The surface covered by this nanobody on a Bacteroidota UDP-glucose 4-epimerase consisted largely of loops and short strands, with a cluster of aromatic side chains bordered by charged ones. Effects on binding were predictions drawn from computer-built interfaces, and neither structures nor outcomes were measured.

Target sequence: MKRVDATDKAKNLIQQLKEKHGDLMFYQAGGCCEGTQPQCFRKGEFYLRYKDVCIGTIEDIEFWVDKDLFEYWKHAHFELDVIDAIGAGGFSLEVPLGKTFKVNYRIFTQDEINLLDEVKLNT

Starting nanobody, numbered sequentially along the chain: QVQLVESGGGLVRTGGSLRLSCAASGSISDINIAKWYRQAPGLQREWIATIFSDGSTEYASSVEGRFTGSRENEETVYLYLNNLEPEDTAVYYCEVLLREYLSSYWGQGTQVTVSS

Predicted complex (target, then binder):
């Protein structure tokens, strides 16, 4: 059971960004309360902290989250989506295109929890 | 609270050099990515340099070869301005991404004036 997936709109935007920038990565910080929205960077552009968590991949792009954010959302499915708006992430690669990545959360069922993929830790 | 301070501007003759600094202060000040911009009077703010988390850099063509960005540490980045020309006269700003909130922060700017 994958922990993260994407809408068709998000997958299309990812392909557009990959063509323009090469390899990518996603990162979502803990921020205040329930966390920030994700931002998209060139692979290696964003410094990963010890014990940041990769919750899976979208189109071979790793999706990294802050450790504390993962503890908060570890039983939720992350659906990466896109909206037509300028969000708070001025450094994110989609921003010049007038787009903003966002995550929609859904709590896993108990059956899904039993089948979850393992996460990868930044060591 | 986080404060971002640019410094190092001033008056310099054509061909001169300056080092600008951008320092985050406060309780949490882990700069992940930094960008430098400048704004000349009557013009739009222009991106000039990016300093990535691994220390690598990118530059606008107008400054490539003359300006060098570097990272001192997690709280401070520099922009070295060499071989300055009167057209480089502007207020220089840094914008930083602090990892904790994925929010960008701007300094108030530092004036660079290049006399002929």
């Amino acid at each position: 059971m994958k922990r993260v997936d994407a809408t068709d709109k998000a997958k299309n935007l990812i392909q557009q960004l990959k063509e323009k920038h090469g390899d990518l990565m996603f990162y979502q910080a803990g921020g205040c309360c329930e966390g920030t929205q994700p931002q998209c960077f060139r692979k290696g552009e964003f410094y990963l902290r010890y014990k940041d968590v990769c919750i899976g991949t979208i189109e071979d792009i790793e999706f990294w989250v802050d450790k504390d954010l993962f503890e908060y959302w570890k039983h939720a499915h992350f659906e990466l989506d896109v909206i037509d708006a300028i969000g708070a992430g001025g450094f994110s690669l989609e921003v010049p295109l007038g787009k903003t990545f966002k995550v929609n959360y859904r709590i896993f069922t108990q059956d899904e929890i039993n089948l979850l993929d393992e996460v990868k830790l930044n060591t | 609270q986080v404060q971002l301070v640019e410094s190092g501007g001033g008056l310099v003759r054509t061909g001169g050099s300056l080092r600008l600094s951008c320092a985050a202060s406060g309780s949490i000040s882990d700069i992940n990515i930094a960008k430098w911009y400048r704004q000349a009077p009557g013009l739009q703010r222009e991106w000039i340099a990016t300093i990535f988390s691994d220390g690598s850099t990118e530059y606008a063509s107008s400054v490539e070869g003359r300006f060098t960005g570097s990272r001192e540490n997690e709280e401070t980045v520099y922009l070295y301005l060499n071989n300055l020309e009167p057209e480089d006269t502007a207020v220089y700003y840094c914008e930083v991404l602090l990892r904790e909130y994925l929010s960008s922060y701007w300094g108030q700017g530092t004036q660079v004036t290049v006399s002929s």

Each candidate carried one or two binder substitutions and was compared with the running best, initially the starting nanobody.

The first candidate carried I33→V in CDR1, where the isoleucine lay against target F41, E45 and F91. Predicted affinity was essentially unchanged, and isoleucine was kept. Valine still reached E45 and F91 but not F41, while binder F52 picked up target H21. The F41 contact therefore seemed dispensable at this position.

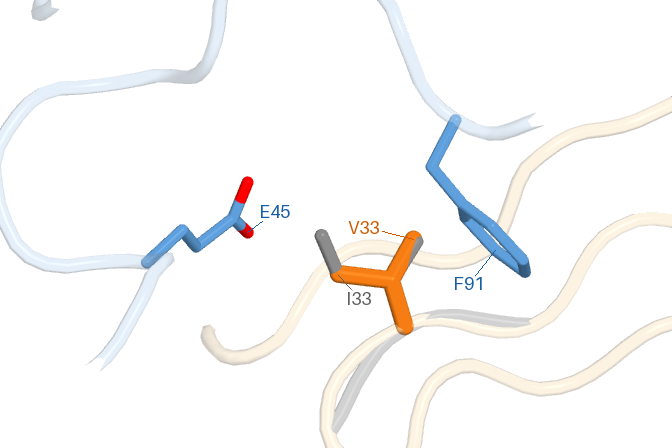
I33→V beside target E45 and F91, with the old side chain in gray, the new one in orange and target residues in blue. In every panel, a dashed line is a polar contact in that particular model; a bond that most other predictions lack is treated as absent in the text.

In CDR2, F52→D replaced a ring that rested on target E45. This candidate was predicted to bind far worse and was dropped. No reliable pose emerged. Losing the ring's broad surface was a plausible cause, perhaps compounded by placing a carboxylate near a glutamate.

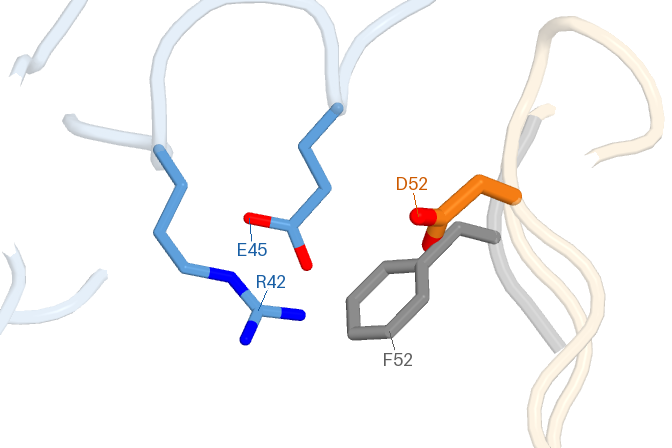
F52→D with target R42 and E45.

L97→F enlarged a CDR3 residue nestled among target F41, F46 and F91. Predicted affinity fell sharply, so leucine stayed. The complex could not be modelled with confidence, but a rigid ring may have fitted poorly among three others.

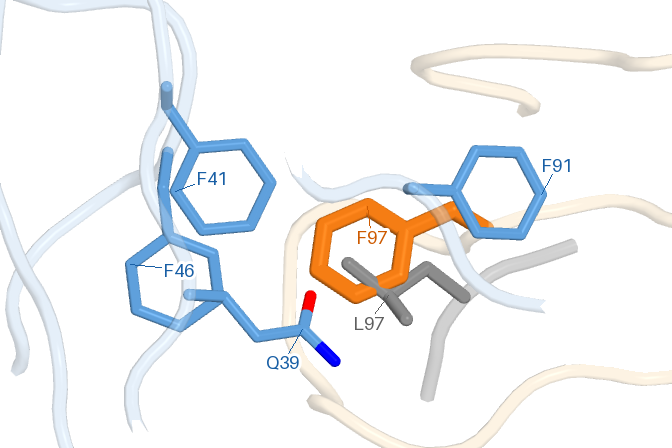
L97→F with target Q39, F41, F46 and F91.

L97→I altered the branching of the same leucine within that phenylalanine cluster. The candidate was expected to be a much weaker binder and was set aside. Again the pose was uncertain. Because isoleucine matches leucine in size and hydrophobicity, the two substitutions together suggested that this site selected for shape.

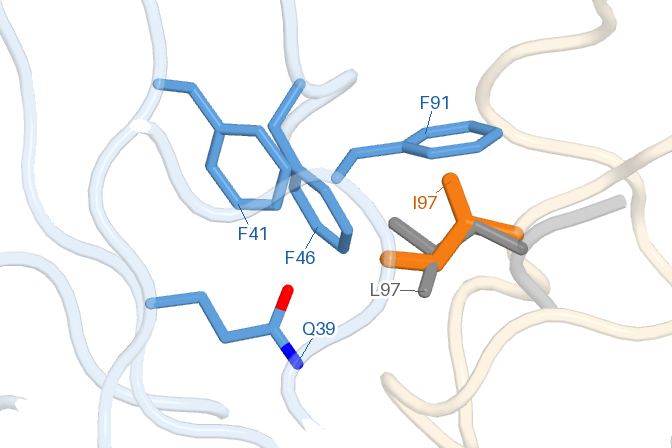
L97→I with target Q39, F41, F46 and F91.

F52→N exchanged the ring on target E45 for a neutral amide. Predicted affinity was far lower, and phenylalanine was retained. As with aspartate, there was no dependable pose, which pointed to loss of the ring more than to charge repulsion.

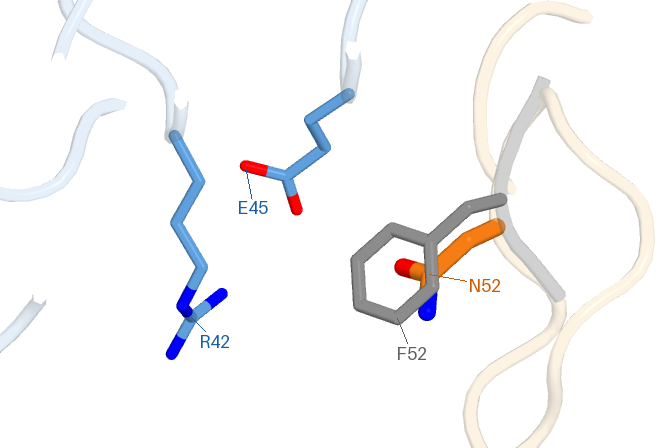
F52→N with target R42 and E45.

N32→S shortened a CDR1 residue that touched target F46 and Y47 and hydrogen-bonded to the Y47 backbone. Predicted affinity increased, making this the running best. Serine bonded to the backbone of target E45 instead. Binder R99 and E100 gained hydrogen bonds through their main chains to target Y47 and R49, respectively. Binder F52 traded target E45 for H21, and binder I33 lost target F41. The smaller side chain may have let the loops settle more favorably.

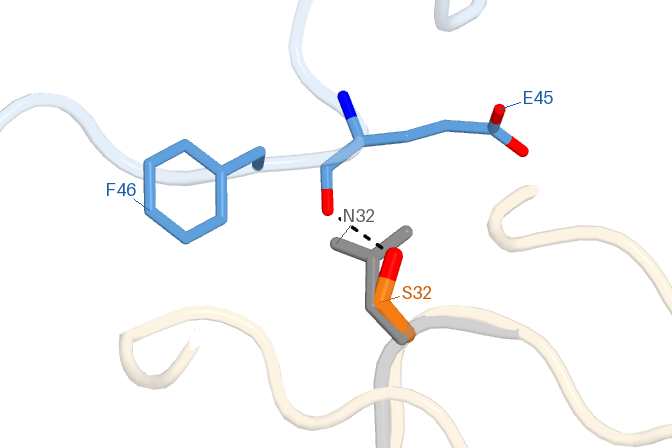
N32→S with target E45 and F46.

L102→N introduced a polar group in CDR3, where leucine now contacted target Y27, A29, F41 and F46. The candidate was predicted to bind better and was carried forward. Of those partners asparagine kept only F46, but it added a hydrogen bond to the target Y47 backbone, while binder R99 lost its main-chain bond there. Binder I33 and F52 regained target F41 and E45, and binder E58 reached target K20. An amide probably suited the exposed backbone, with which a leucine side chain cannot hydrogen-bond.

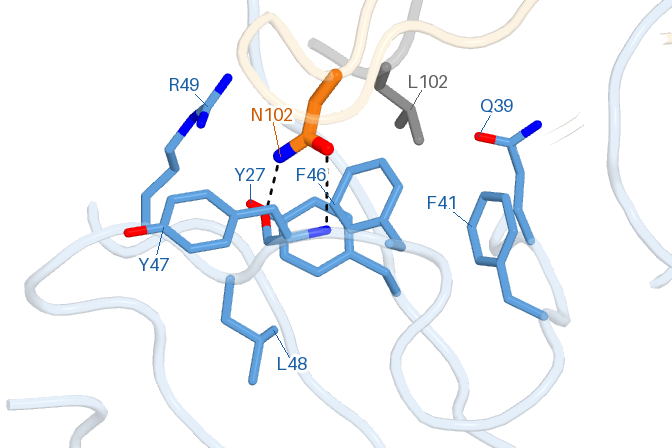
L102→N with target Y27, Q39, F41, F46, Y47, L48 and R49.

N102→Y put a ring in place of the amide that touched target F46 and bonded to the Y47 backbone. Predicted affinity decreased, leaving asparagine in place. Tyrosine preserved both interactions and also lay against Y47, so the contacts did not explain the decline. Its bulk may have been harder to accommodate than an amide.

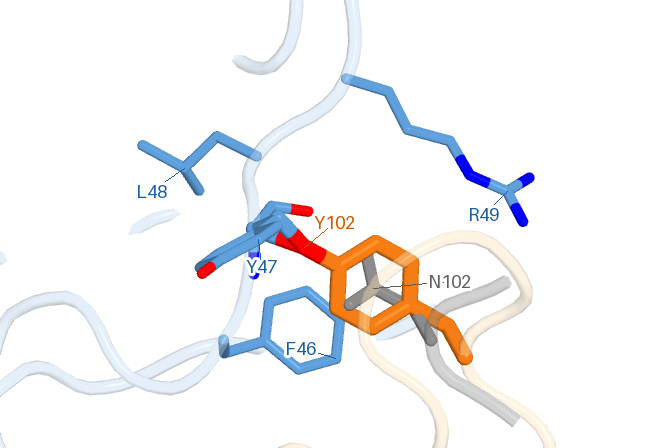
N102→Y with target F46, Y47, L48 and R49.

E100→Y changed a CDR3 residue whose only contact was a main-chain hydrogen bond to target R49. With predicted affinity higher, this candidate became the running best. Tyrosine leaned on target Y47, and binder N102 now hydrogen-bonded to R49. The benefit could have come from the ring, or from removal of the glutamate and the accompanying rearrangement.

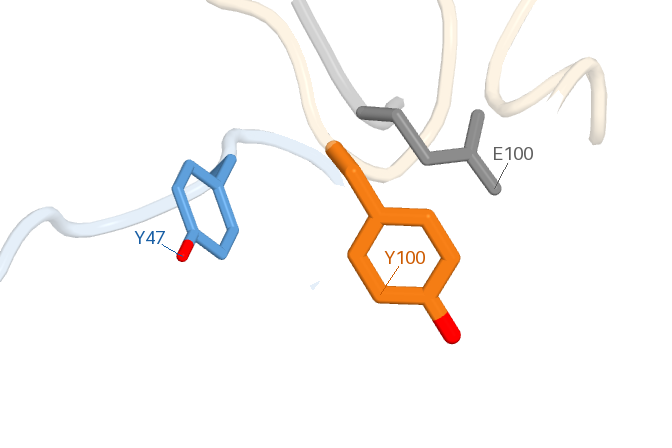
E100→Y with target Y47.

The next candidate combined F52→P/R99→K. By then F52 spanned target H21, R42, E45 and L93, whereas R99 in CDR3 only grazed target Y47. The pair was predicted to bind much worse and was discarded. Proline retained only R42, and lysine rested on Y47. Loss of the ring was the likelier cause given the earlier results at position 52, although the two effects were not separated.

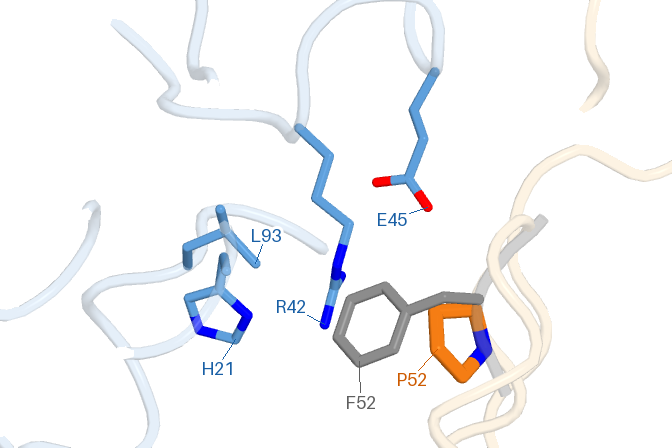
F52→P with target H21, R42, E45 and L93.

T57→V/N102→Q paired a CDR2 position lacking any persistent target contact with the asparagine that touched target F46 and R49 and bonded to R49 and the Y47 backbone. This candidate was expected to be a stronger binder, and both substitutions were adopted. Glutamine kept those interactions, lay against target Y27 and added hydrogen bonds to target Y27 and D52, while valine made no lasting contact. An extra methylene plausibly brought the amide within reach of more partners, but neither substitution was tested alone.

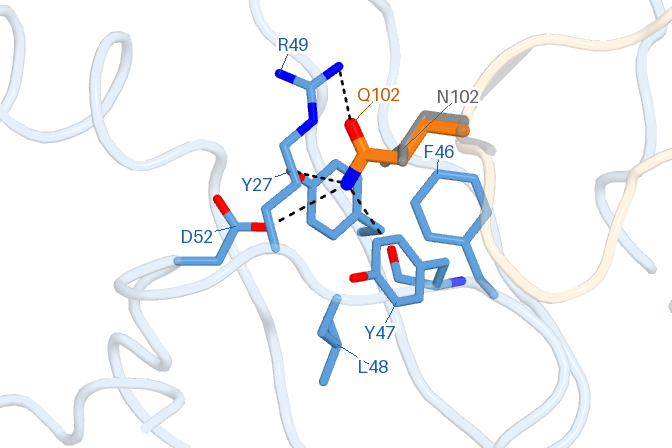
N102→Q with target Y27, F46, Y47, L48, R49 and D52.

S32→E/F52→Y altered both the serine bonded to the target E45 backbone and the ring spanning target H21, R42, E45 and L93. Predicted affinity dropped steeply, and neither was kept. The pose shifted, leaving the glutamate on target F46 and the tyrosine on E45 alone. Binder W47, E58 and Q102 lost their packing against target P96, K20 and Y27, respectively. Either a longer, charged residue at 32 or the added hydroxyl at 52 could have displaced the nanobody.

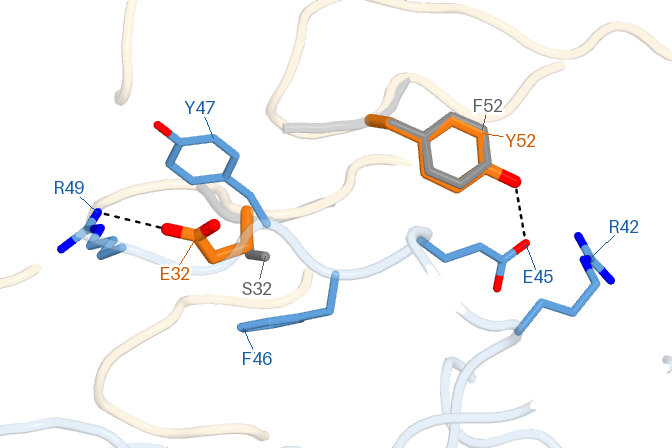
S32→E/F52→Y with target R42, E45, F46, Y47 and R49.

S32→G removed the side chain from the residue bonded to the target E45 backbone. Predicted affinity stayed about level, and serine remained. Glycine made no consistent contact, suggesting that serine's advantage over asparagine lay more in its small size than in its hydrogen bond.

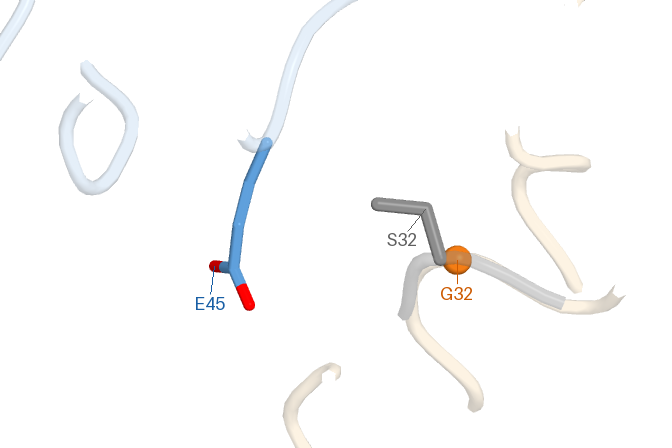
S32→G with target E45.

E95→T/V96→I changed neighbors in CDR3, of which E95 lay against target F91 and V96 merely brushed it. The candidate was predicted to bind far worse and was not retained. Both new residues met F91 much as before, but binder S53 and L97 lost their packing on target E45 and F46, and binder Q102 lost its bond to the target Y47 backbone. New contacts from binder I33 to target F41, and from binder R99 to the target G44 and Y47 backbones, apparently did not compensate. One or both substitutions may have repositioned CDR3.

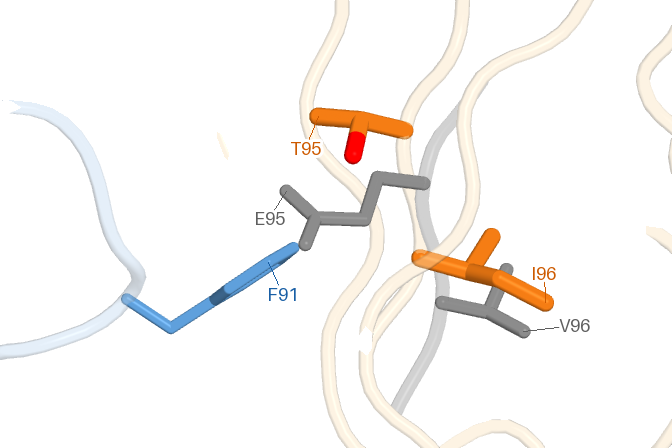
E95→T/V96→I with target F91.

Y100→R replaced the ring leaning on target Y47 with a flexible cation. Predicted affinity hardly moved, so tyrosine was kept. Arginine only skimmed Y47, implying that the earlier gain owed more to removing glutamate than to aromatic packing.

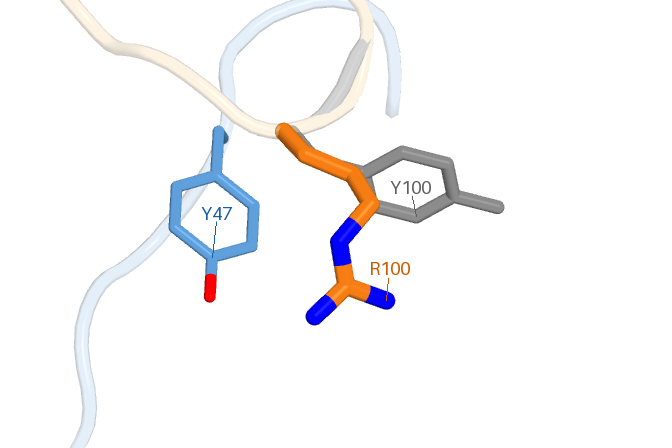
Y100→R with target Y47.

Y101→H changed an adjacent CDR3 residue in marginal contact with target Y47. The candidate was predicted to bind about equally well, and the running best stood. Histidine was just as peripheral, which probably explained the tolerance.

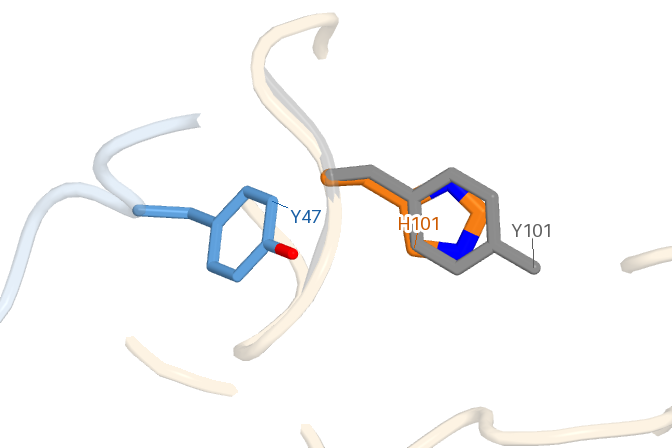
Y101→H with target Y47.

The best design overall carried N32→S/T57→V/E100→Y/L102→Q. It had a confidently modelled interface and was predicted to bind far better than the starting nanobody.

Final sequence: QVQLVESGGGLVRTGGSLRLSCAASGSISDISIAKWYRQAPGLQREWIATIFSDGSVEYASSVEGRFTGSRENEETVYLYLNNLEPEDTAVYYCEVLLRYYQSSYWGQGTQVTVSS

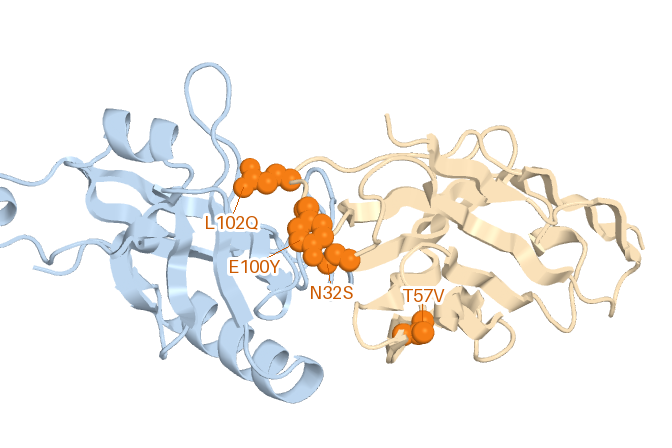
The final complex, with the target in pale blue, the binder in pale orange and side chains that differ from the start as orange spheres.

Overall, the predictions favored a binder that covered the target's phenylalanine cluster and paired with the polar groups around it. Binder position 97 called for leucine against target F41, F46 and F91, and position 52 for phenylalanine across target H21, R42, E45 and L93. An amide was preferred at binder position 102, with glutamine in the best design linking target Y27, R49, D52 and the Y47 backbone. Small residues suited position 32, and tyrosine or arginine served at 100, while 33 and 101 accepted conservative changes. Binder I33, K35, E95 and S104 surrounded target F91, and salt bridges from binder D54 and E58 reached target R42 and K20, although the value of those bridges was not tested. The predictions argued against small polar residues at binder position 52, phenylalanine or isoleucine at 97, glutamate at 100 and leucine or tyrosine at 102. They also disfavored F52→P/R99→K, S32→E/F52→Y and E95→T/V96→I, each only as a pair.